# Pairing a nanobody with a β-strand of a DUF402 protein

An exposed β-strand poses an awkward chemical problem. Its backbone offers hydrogen bonds that water can supply just as well, so a binder must line up with it while also accommodating its mix of greasy, polar and charged side chains. Here a nanobody meets such a strand on a DUF402 domain-containing protein. All structures and mutation effects below are computational predictions, not measurements.

The target: MRFAPGDVFTEHYWTTTWYAIKEVRAADGGLKGWYCDMTRPAVREEGAVRVDDLELDLWVPAPGRGPALRLDEDEFLASGLPTTDPHAAERARAAPAALEALARRDGDRTAFRALLTY

The starting nanobody: DVQLVESGGGLVQAGGSLRLSCAASGFTFSNYNMYWGRQAPGKGREWVSGINGDGSKIAYASSVKGRFTISRDNAKNTLYLQMNNLKPEDTALYYCVKEDLNDDLDEEPVVITFYWGQGTQVTVSS

Here is the predicted structure of the unmutated complex.
């Protein structure tokens, strides 16, 4: 996955989930994929959204571009989160599997994309 | 169409200064929060600084606070980044970024679209 000039990032945040999802498109509108950050649930603030990154990521390529790829597991372990906040660590570890399963369900990513419709 | 065109990058020795500009078009510039972001070789995107529509709220990443100054000229639809006391670790492709918040406060997910410009290269030699 490579970012380029003019890329557009459409970022989705929930106050109830332990992930955020960033849809990445090229300037011409071509879908590159989705960057999924494992996070604490988002907090709405005046004119902003605050999100705590838990140092786990999942890359879901656009249809036909390969399987989901887990990222940054070593950074998560180095953070100390499993010791300092075991509940958050449990939630952060569980979400990638769920997202990965949705991405794998069909080649056109329809099940995964349903998360982003509202 | 949103267009963001950065300029002012270049090669500079450590301790030097550069001023970046971003020409914005295709939207009402003064209505939107604007940011500078950067991407160093082999690294992910990094937030650098942000400024709200009227310039009354400004924020900086800790790595640049005290050295960089963000500003905007809404009459000229231009965003600026004054970079002083540059360090080799500031070497990166610098991007102007427009935030488009779909802020219906009761709806989830909260959707934020970021439009990144063309980028201008800053290279700081030691």
């Amino acid at each position: 996955m490579r970012f380029a000039p003019g890329d557009v990032f459409t970022e989705h945040y929930w106050t109830t989930t332990w992930y955020a999802i960033k849809e990445v498109r090229a300037a011409d509108g071509g879908l590159k994929g989705w960057y999924c950050d494992m996070t604490r649930p988002a907090v709405r603030e005046e004119g902003a959204v605050r999100v705590d990154d838990l140092e786990l990521d999942l890359w879901v390529p656009a249809p036909g571009r390969g399987p989901a790829l887990r990222l940054d597991e070593d950074e998560f372990l180095a953070s100390g989160l499993p010791t300092t906040d075991p509940h958050a660590a449990e939630r952060a570890r569980a979400a990638p599997a769920a997202l990965e399963a949705l991405a794998r369900r069909d080649g056109d990513r329809t099940a995964f994309r349903a998360l982003l419709t509202y | 169409d949103v267009q963001l065109v950065e300029s002012g990058g270049g090669l500079v020795q450590a301790g030097g200064s550069l001023r970046l500009s971003c020409a914005a078009s295709g939207f009402t510039f003064s209505n939107y929060n604007m940011y500078w972001g950067r991407q160093a070789p082999g690294k992910g995107r990094e937030w650098v600084s942000g400024i709200n529509g009227d310039g009354s709220k400004i924020a900086y990443a800790s790595s640049v606070k005290g050295r960089f100054t963000i500003s905007r000229d809404n009459a000229k639809n231009t965003l600026y980044l004054q970079m002083n006391n540059l360090k080799p670790e500031d070497t990166a492709l610098y991007y102007c970024v427009k935030e488009d918040l779909n802020d219906d406060l009761d709806e989830e997910p909260v959707v934020i679209t970021f439009y990144w410009g063309q980028g201008t290269q800053v290279t700081v030699s030691s």

Numbering runs sequentially along each chain, without an antibody scheme. In the starting model, the end of the binder's CDR3 loop lies alongside the target strand, with binder Val110, Ile112 and Phe114 bonded backbone to backbone with target Tyr13, Glu11 and Phe9. Each mutant is built on and compared with the template, meaning the best design so far.

## 1. D104Q

This CDR3 mutation is predicted to be tolerated, with no clear change. Asp104 only grazes target Arg44, and neutral Gln104 finds no lasting partner, so the charge here seems to contribute little. The template stays.

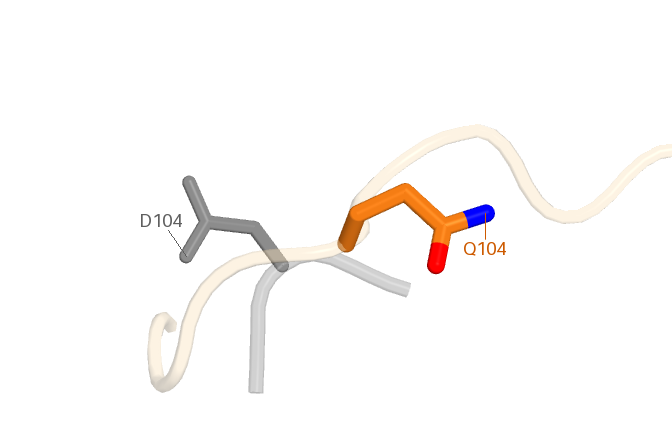
D104Q with no target residue near enough to draw; close-ups show old side chains in gray, new ones in orange and target residues in blue. The close-ups each come from a single predicted structure, whose polar contacts are dashed; some don't hold up in repeat predictions, and the text doesn't count them.

## 2. E108L

E108L, also in CDR3, is expected to reduce affinity. Glu108 rests against target Trp14 and Thr15 and hydrogen-bonds to both the backbone and side chain of Thr15. Leucine cannot make those bonds, which may be why the mutant has no reliable placement on the target. Glutamate is kept.

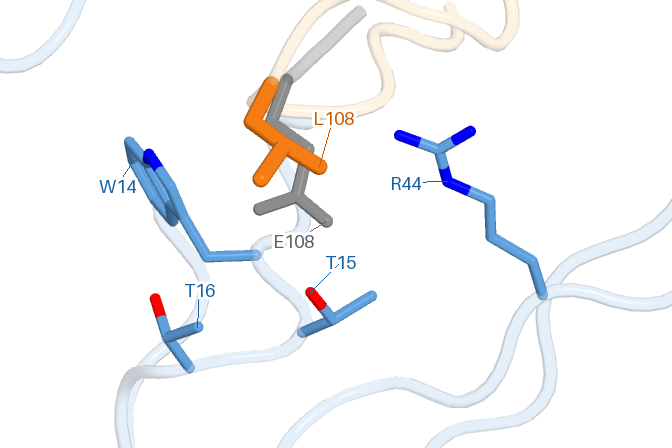
E108L beside target Trp14, Thr15, Thr16 and Arg44.

## 3. N102I

The prediction for N102I is essentially unchanged. Asn102, in CDR3, just brushes target Tyr118, and Ile102 makes no steady contact. A hydrophobic side chain presumably has nothing to bury itself against here, and the mutation is not adopted.

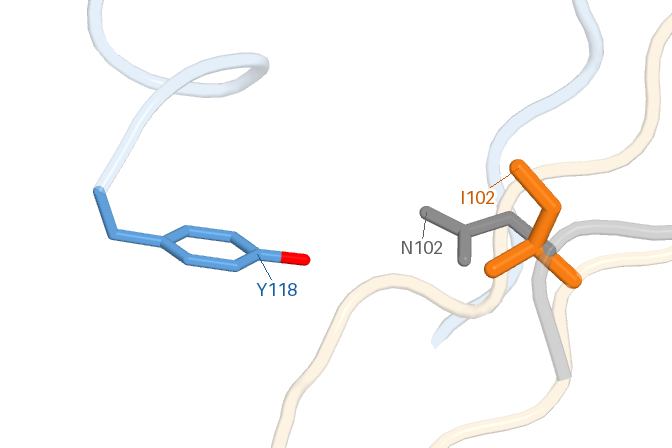
N102I with target Tyr118.

## 4. F114T

F114T, near the end of CDR3, brings a large predicted gain. Phe114 lays its ring against target Glu11. Thr114 keeps that contact and the backbone bond to target Phe9, and adds a hydrogen bond to Glu11. A hydroxyl is a natural partner for a carboxylate, and β-branched residues suit strands.

The wider interface shifts too. Binder Lys57 forms a salt bridge with target Glu46, binder Gln118 meets target Pro5, and binder Arg45 no longer crowds the like-charged target Lys22. Binder Thr113 and Trp116 lose hydrogen bonds to target Thr10 and Asp7, respectively. This mutant becomes the template.

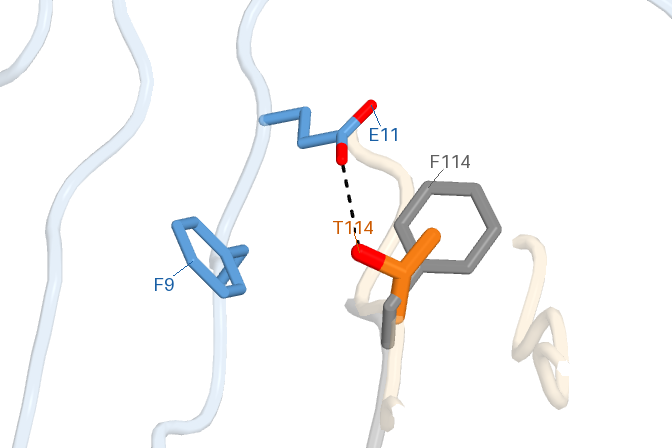
F114T with target Phe9 and Glu11.

## 5. P109Q, V110Y, V111D, T114W

Together these CDR3 mutations are predicted to be severely damaging. In the template, Pro109 nestles against target His12, Trp14 and Tyr118, Val110 against target Arg44 and Val49, and Val111 against target Tyr118. The mutant puts polar or bulkier groups at these spots, removes the Thr114 hydroxyl, and cannot be placed with confidence. The blame cannot be divided, and the set is dropped.

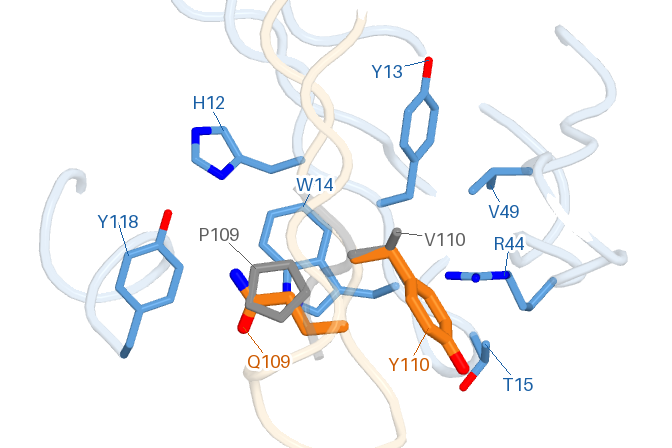
V110Y and P109Q amid target His12, Tyr13, Trp14, Thr15, Arg44, Val49 and Tyr118.

## 6. T114D

A large predicted loss follows from T114D. The backbone bond to target Phe9 survives, but where threonine hydrogen-bonds to target Glu11, aspartate brings a negative charge close to it. Repulsion is a likely contributor, and binder Gln118 also loses touch with target Pro5. Threonine stays.

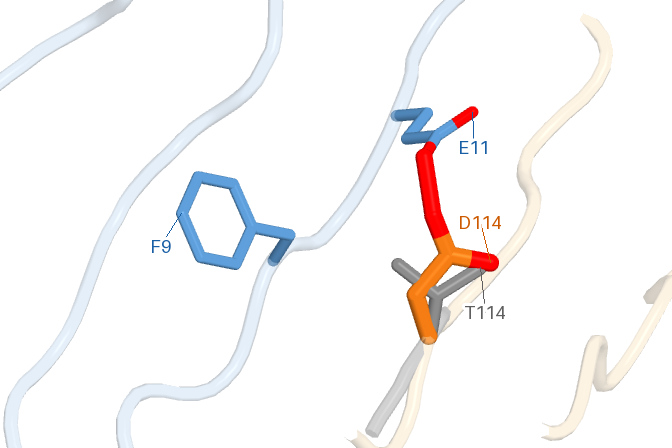
T114D next to target Phe9 and Glu11.

## 7. L101M, D104E, V110L, T113S

This group of CDR3 mutations is expected to reduce affinity sharply. Locally, little changes: Met101 reaches target Ala48 as well as Gly47, Leu110 keeps the valine's contacts, and Glu104 and Ser113 remain marginal. Elsewhere, binder Lys43 meets target Glu75, binder Pro109 and Val111 lose target Tyr118, and binder Arg45 again approaches target Lys22. Those last shifts may matter, but the contacts do not clearly explain so large a drop. The template is unchanged.

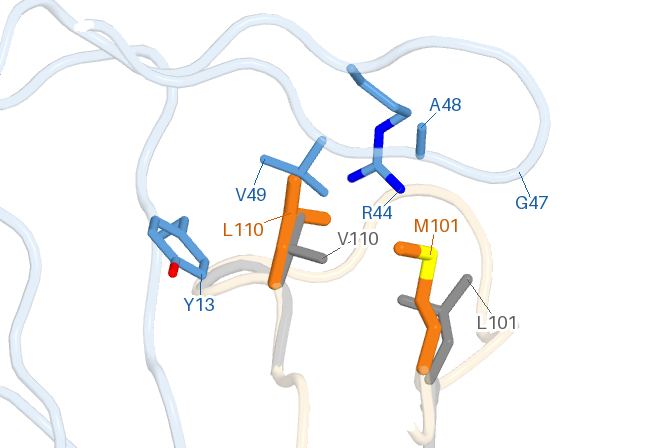
V110L and L101M with target Tyr13, Arg44, Gly47, Ala48 and Val49.

## 8. T114N

T114N is predicted to be strongly damaging. Asn114 retains the backbone bond to target Phe9 and even hydrogen-bonds to target Glu11, but it lacks threonine's close packing against that glutamate. A hydrogen bond alone is apparently not enough. Phenylalanine offers only the packing and aspartate offers neither, so threonine may succeed by supplying both in a strand-friendly shape. It is retained.

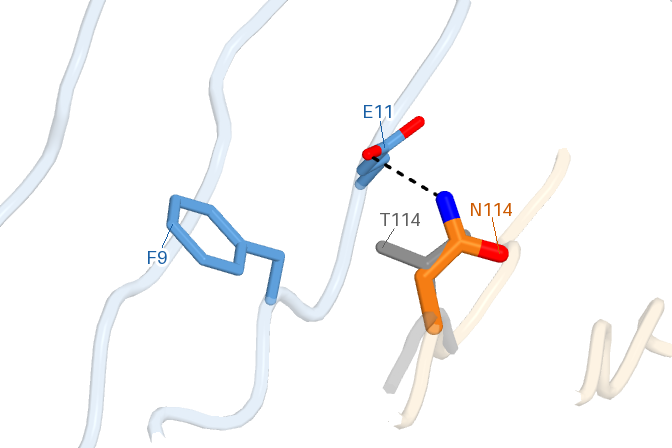
T114N alongside target Phe9 and Glu11.

## 9. N33L, L101M, I112F, Y115L

Combining N33L in CDR1 with these CDR3 mutations gives a large predicted loss. Leu33 gives up a faint contact with target Gly47, while Met101 still touches that glycine. Phe112 keeps the isoleucine's contacts with target Glu11, Tyr13 and Val49, and Leu115 only skims target Val8, where tyrosine lay firmly. Looser contact at 115 or an awkward ring at 112 could be responsible, but neither is isolated. None is carried forward.

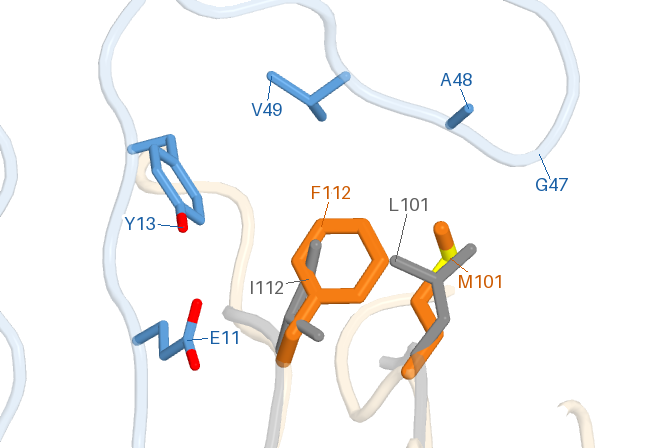
I112F and L101M with target Glu11, Tyr13, Gly47, Ala48 and Val49.

## 10. L105P

Proline at this CDR3 position is predicted to be tolerated, making no real difference. Leu105 has no stable target contact, and Pro105 merely grazes target Arg44. The backbone of binder Asp104 gains a hydrogen bond to that arginine, while binder Val111 loses target Tyr118. These changes may offset each other, and the template stands.

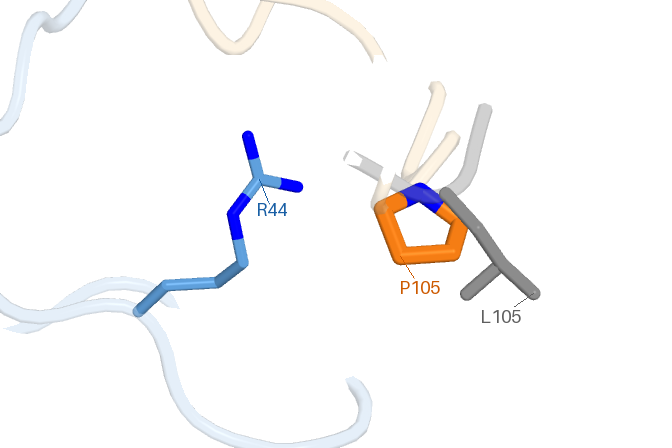
L105P near target Arg44.

## 11. L101F, L105P, V110M, T113D

These CDR3 mutations are together expected to enhance affinity. Where Leu101 touches only target Gly47, Phe101 also covers Ala48 and Val49. Met110 keeps the valine's contacts and extends over target Tyr13 and Trp14. Asp113 turns a marginal contact into a hydrogen bond with target Thr10, and Pro105 again brushes target Arg44. Binder Gly44 gains a backbone hydrogen bond to target Glu75, while binder Val111 loses target Tyr118.

Broader hydrophobic coverage and added hydrogen bonding plausibly explain the gain. L105P is neutral by itself, and no single mutation can take the credit. The whole set enters the template.

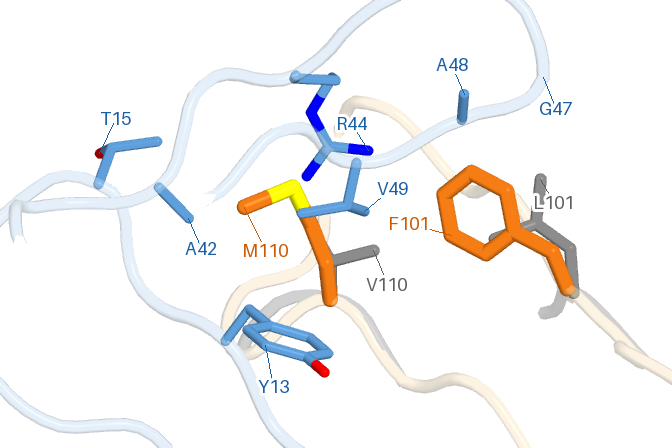
V110M and L101F among target Tyr13, Thr15, Ala42, Arg44, Gly47, Ala48 and Val49.

## 12. D103E, I112F, D113N, Y115K

The result of these CDR3 mutations is a steep predicted loss. Asp103 forms a salt bridge with target Arg44 that the longer Glu103 fails to keep. Phe112 holds target Tyr13 but loses Val49, and binder Phe101 slips off target Gly47 and Ala48. Asn113 and Lys115 preserve the contacts with target Thr10 and Val8. The lost salt bridge and disturbed hydrophobic cluster are the likeliest causes, and the template is kept.

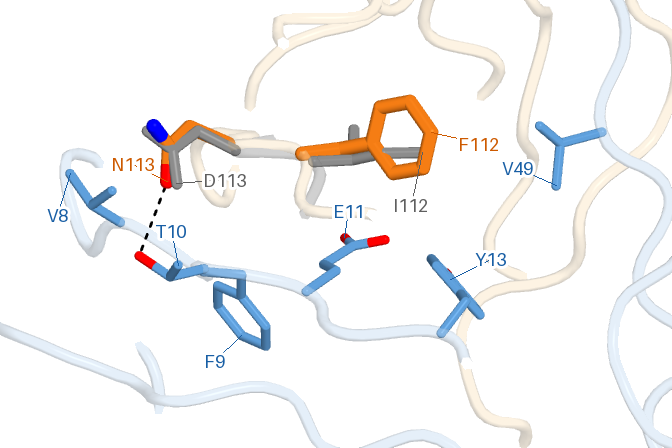
I112F and D113N with target Val8, Phe9, Thr10, Glu11, Tyr13 and Val49.

## 13. F101Y, D104N, P109S, I112D

This CDR3 combination is predicted to be highly damaging. The nanobody adopts a different pose, in which none of the new residues holds a steady contact. Phe101, Pro109 and Ile112 all supply nonpolar surface in the template, so making them more polar probably undermines the fit, especially with a charge facing target Tyr13 and Val49. The backbone bond from position 104 to target Arg44 also disappears. The mutant is set aside.

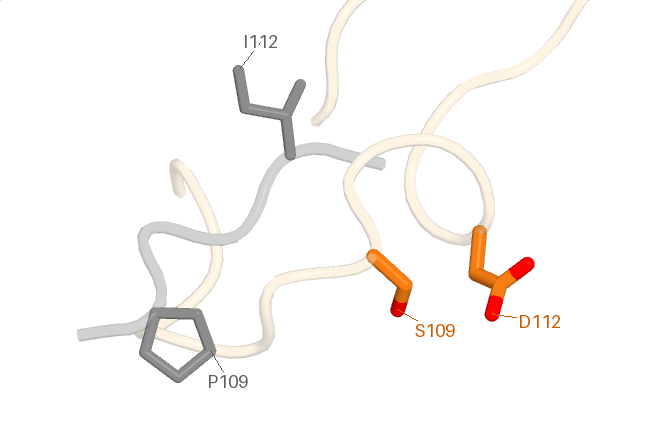
I112D and P109S, with the old binder laid onto the mutant's pose and no target residue near enough to draw.

## 14. I112N

On its own, I112N is expected to reduce affinity greatly. Ile112 bonds to the backbone of target Glu11 and presses its side chain against target Tyr13 and Val49. With asparagine, no dependable pose emerges. The amide is similar in size, but polar and less suited to a strand, which suggests that this position needs hydrophobic character. Isoleucine remains.

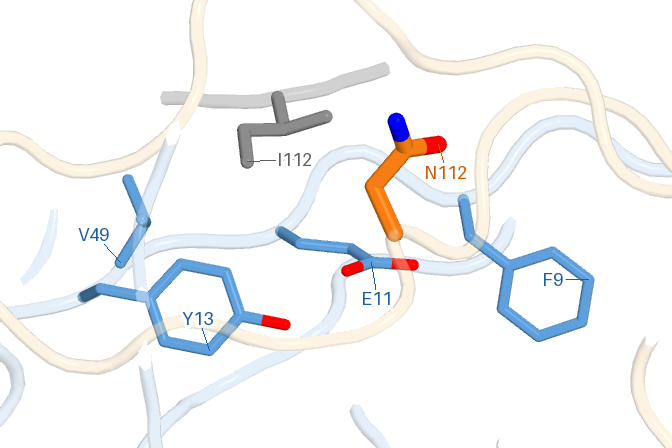
I112N laid onto the template's pose, with target Phe9, Glu11, Tyr13 and Val49.

## 15. F101W, P109S, I112K, T114H

A large predicted loss accompanies these CDR3 mutations, and the modelled placement becomes uncertain. Lys112 would bring a charge to target Tyr13 and Val49, Ser109 gives up the ring that meets target Trp14, and His114 replaces the hydroxyl serving target Glu11. Trp101 adds bulk near target Gly47. Earlier single mutants make 112 and 114 reasonable suspects, though neither is isolated here. The template does not change.

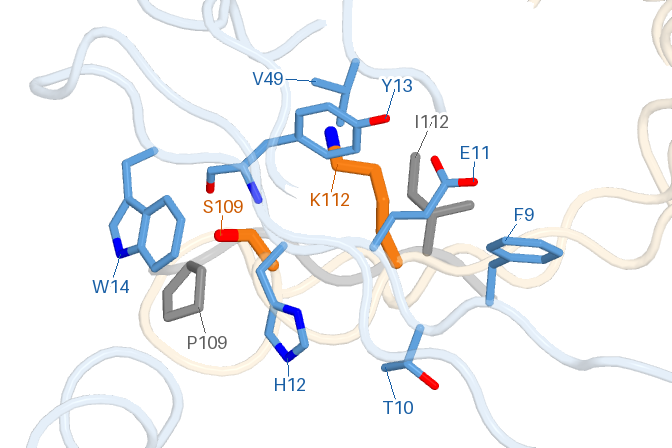
I112K and P109S laid onto the template's pose, with target Phe9, Thr10, Glu11, His12, Tyr13, Trp14 and Val49.

## 16. M110V, V111P, D113P, T114F

Reverting 110 and 114 while adding prolines at 111 and 113 is predicted to be very damaging. No trustworthy pose results. Val111 makes only slight contact and Asp113 bonds to target Thr10, but both lie within the CDR3 stretch that pairs with the target, and proline's constrained backbone suits a strand poorly. The reversions also remove methionine's reach and threonine's hydroxyl, so several causes are possible. The mutant is not kept.

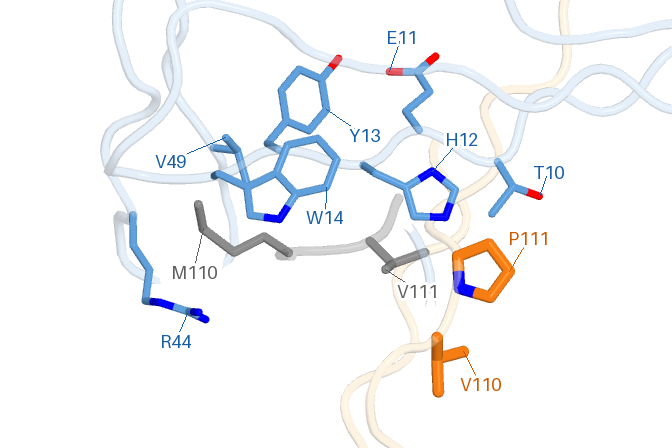
M110V and V111P laid onto the template's pose, with target Thr10, Glu11, His12, Tyr13, Trp14, Arg44 and Val49.

## What this target wants

The best design is mutant 11, carrying L101F, L105P, V110M, T113D and F114T. Its interface is confidently modelled and represents a large predicted gain over the start.

Its sequence: DVQLVESGGGLVQAGGSLRLSCAASGFTFSNYNMYWGRQAPGKGREWVSGINGDGSKIAYASSVKGRFTISRDNAKNTLYLQMNNLKPEDTALYYCVKEDFNDDPDEEPMVIDTYWGQGTQVTVSS

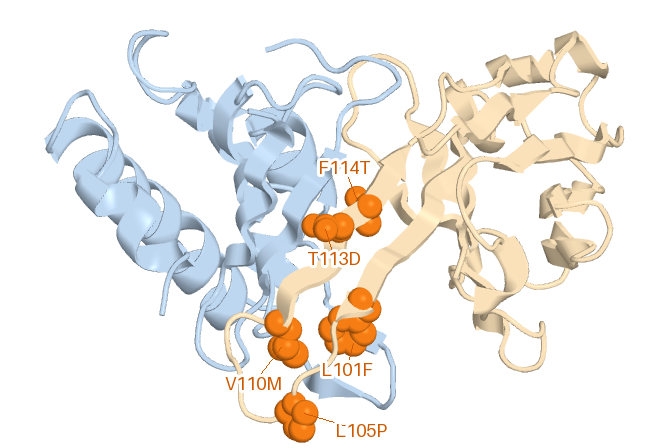
The final complex, with the target in pale blue, the binder in pale orange and side chains that differ from the start as orange spheres.

The predictions favor a CDR3 that pairs with the target strand through binder positions 110, 112 and 114. Single mutants give the firmest guidance: threonine at 114 to both touch and hydrogen-bond with target Glu11, hydrophobic isoleucine at 112 against target Tyr13 and Val49, and glutamate at 108 to bond with target Thr15.

Combined mutants give more tentative support to binder Phe101 and Met110 around target Val49, Pro109 against target Trp14, Asp103 opposite target Arg44, and Asp113 beside target Thr10. Binder positions 102, 104 and 105 accept the individual changes tried. The predictions disfavor an acid or amide at 114, a polar group at 112 and leucine at 108, and, less certainly, a ring at 112 or prolines within the paired strand.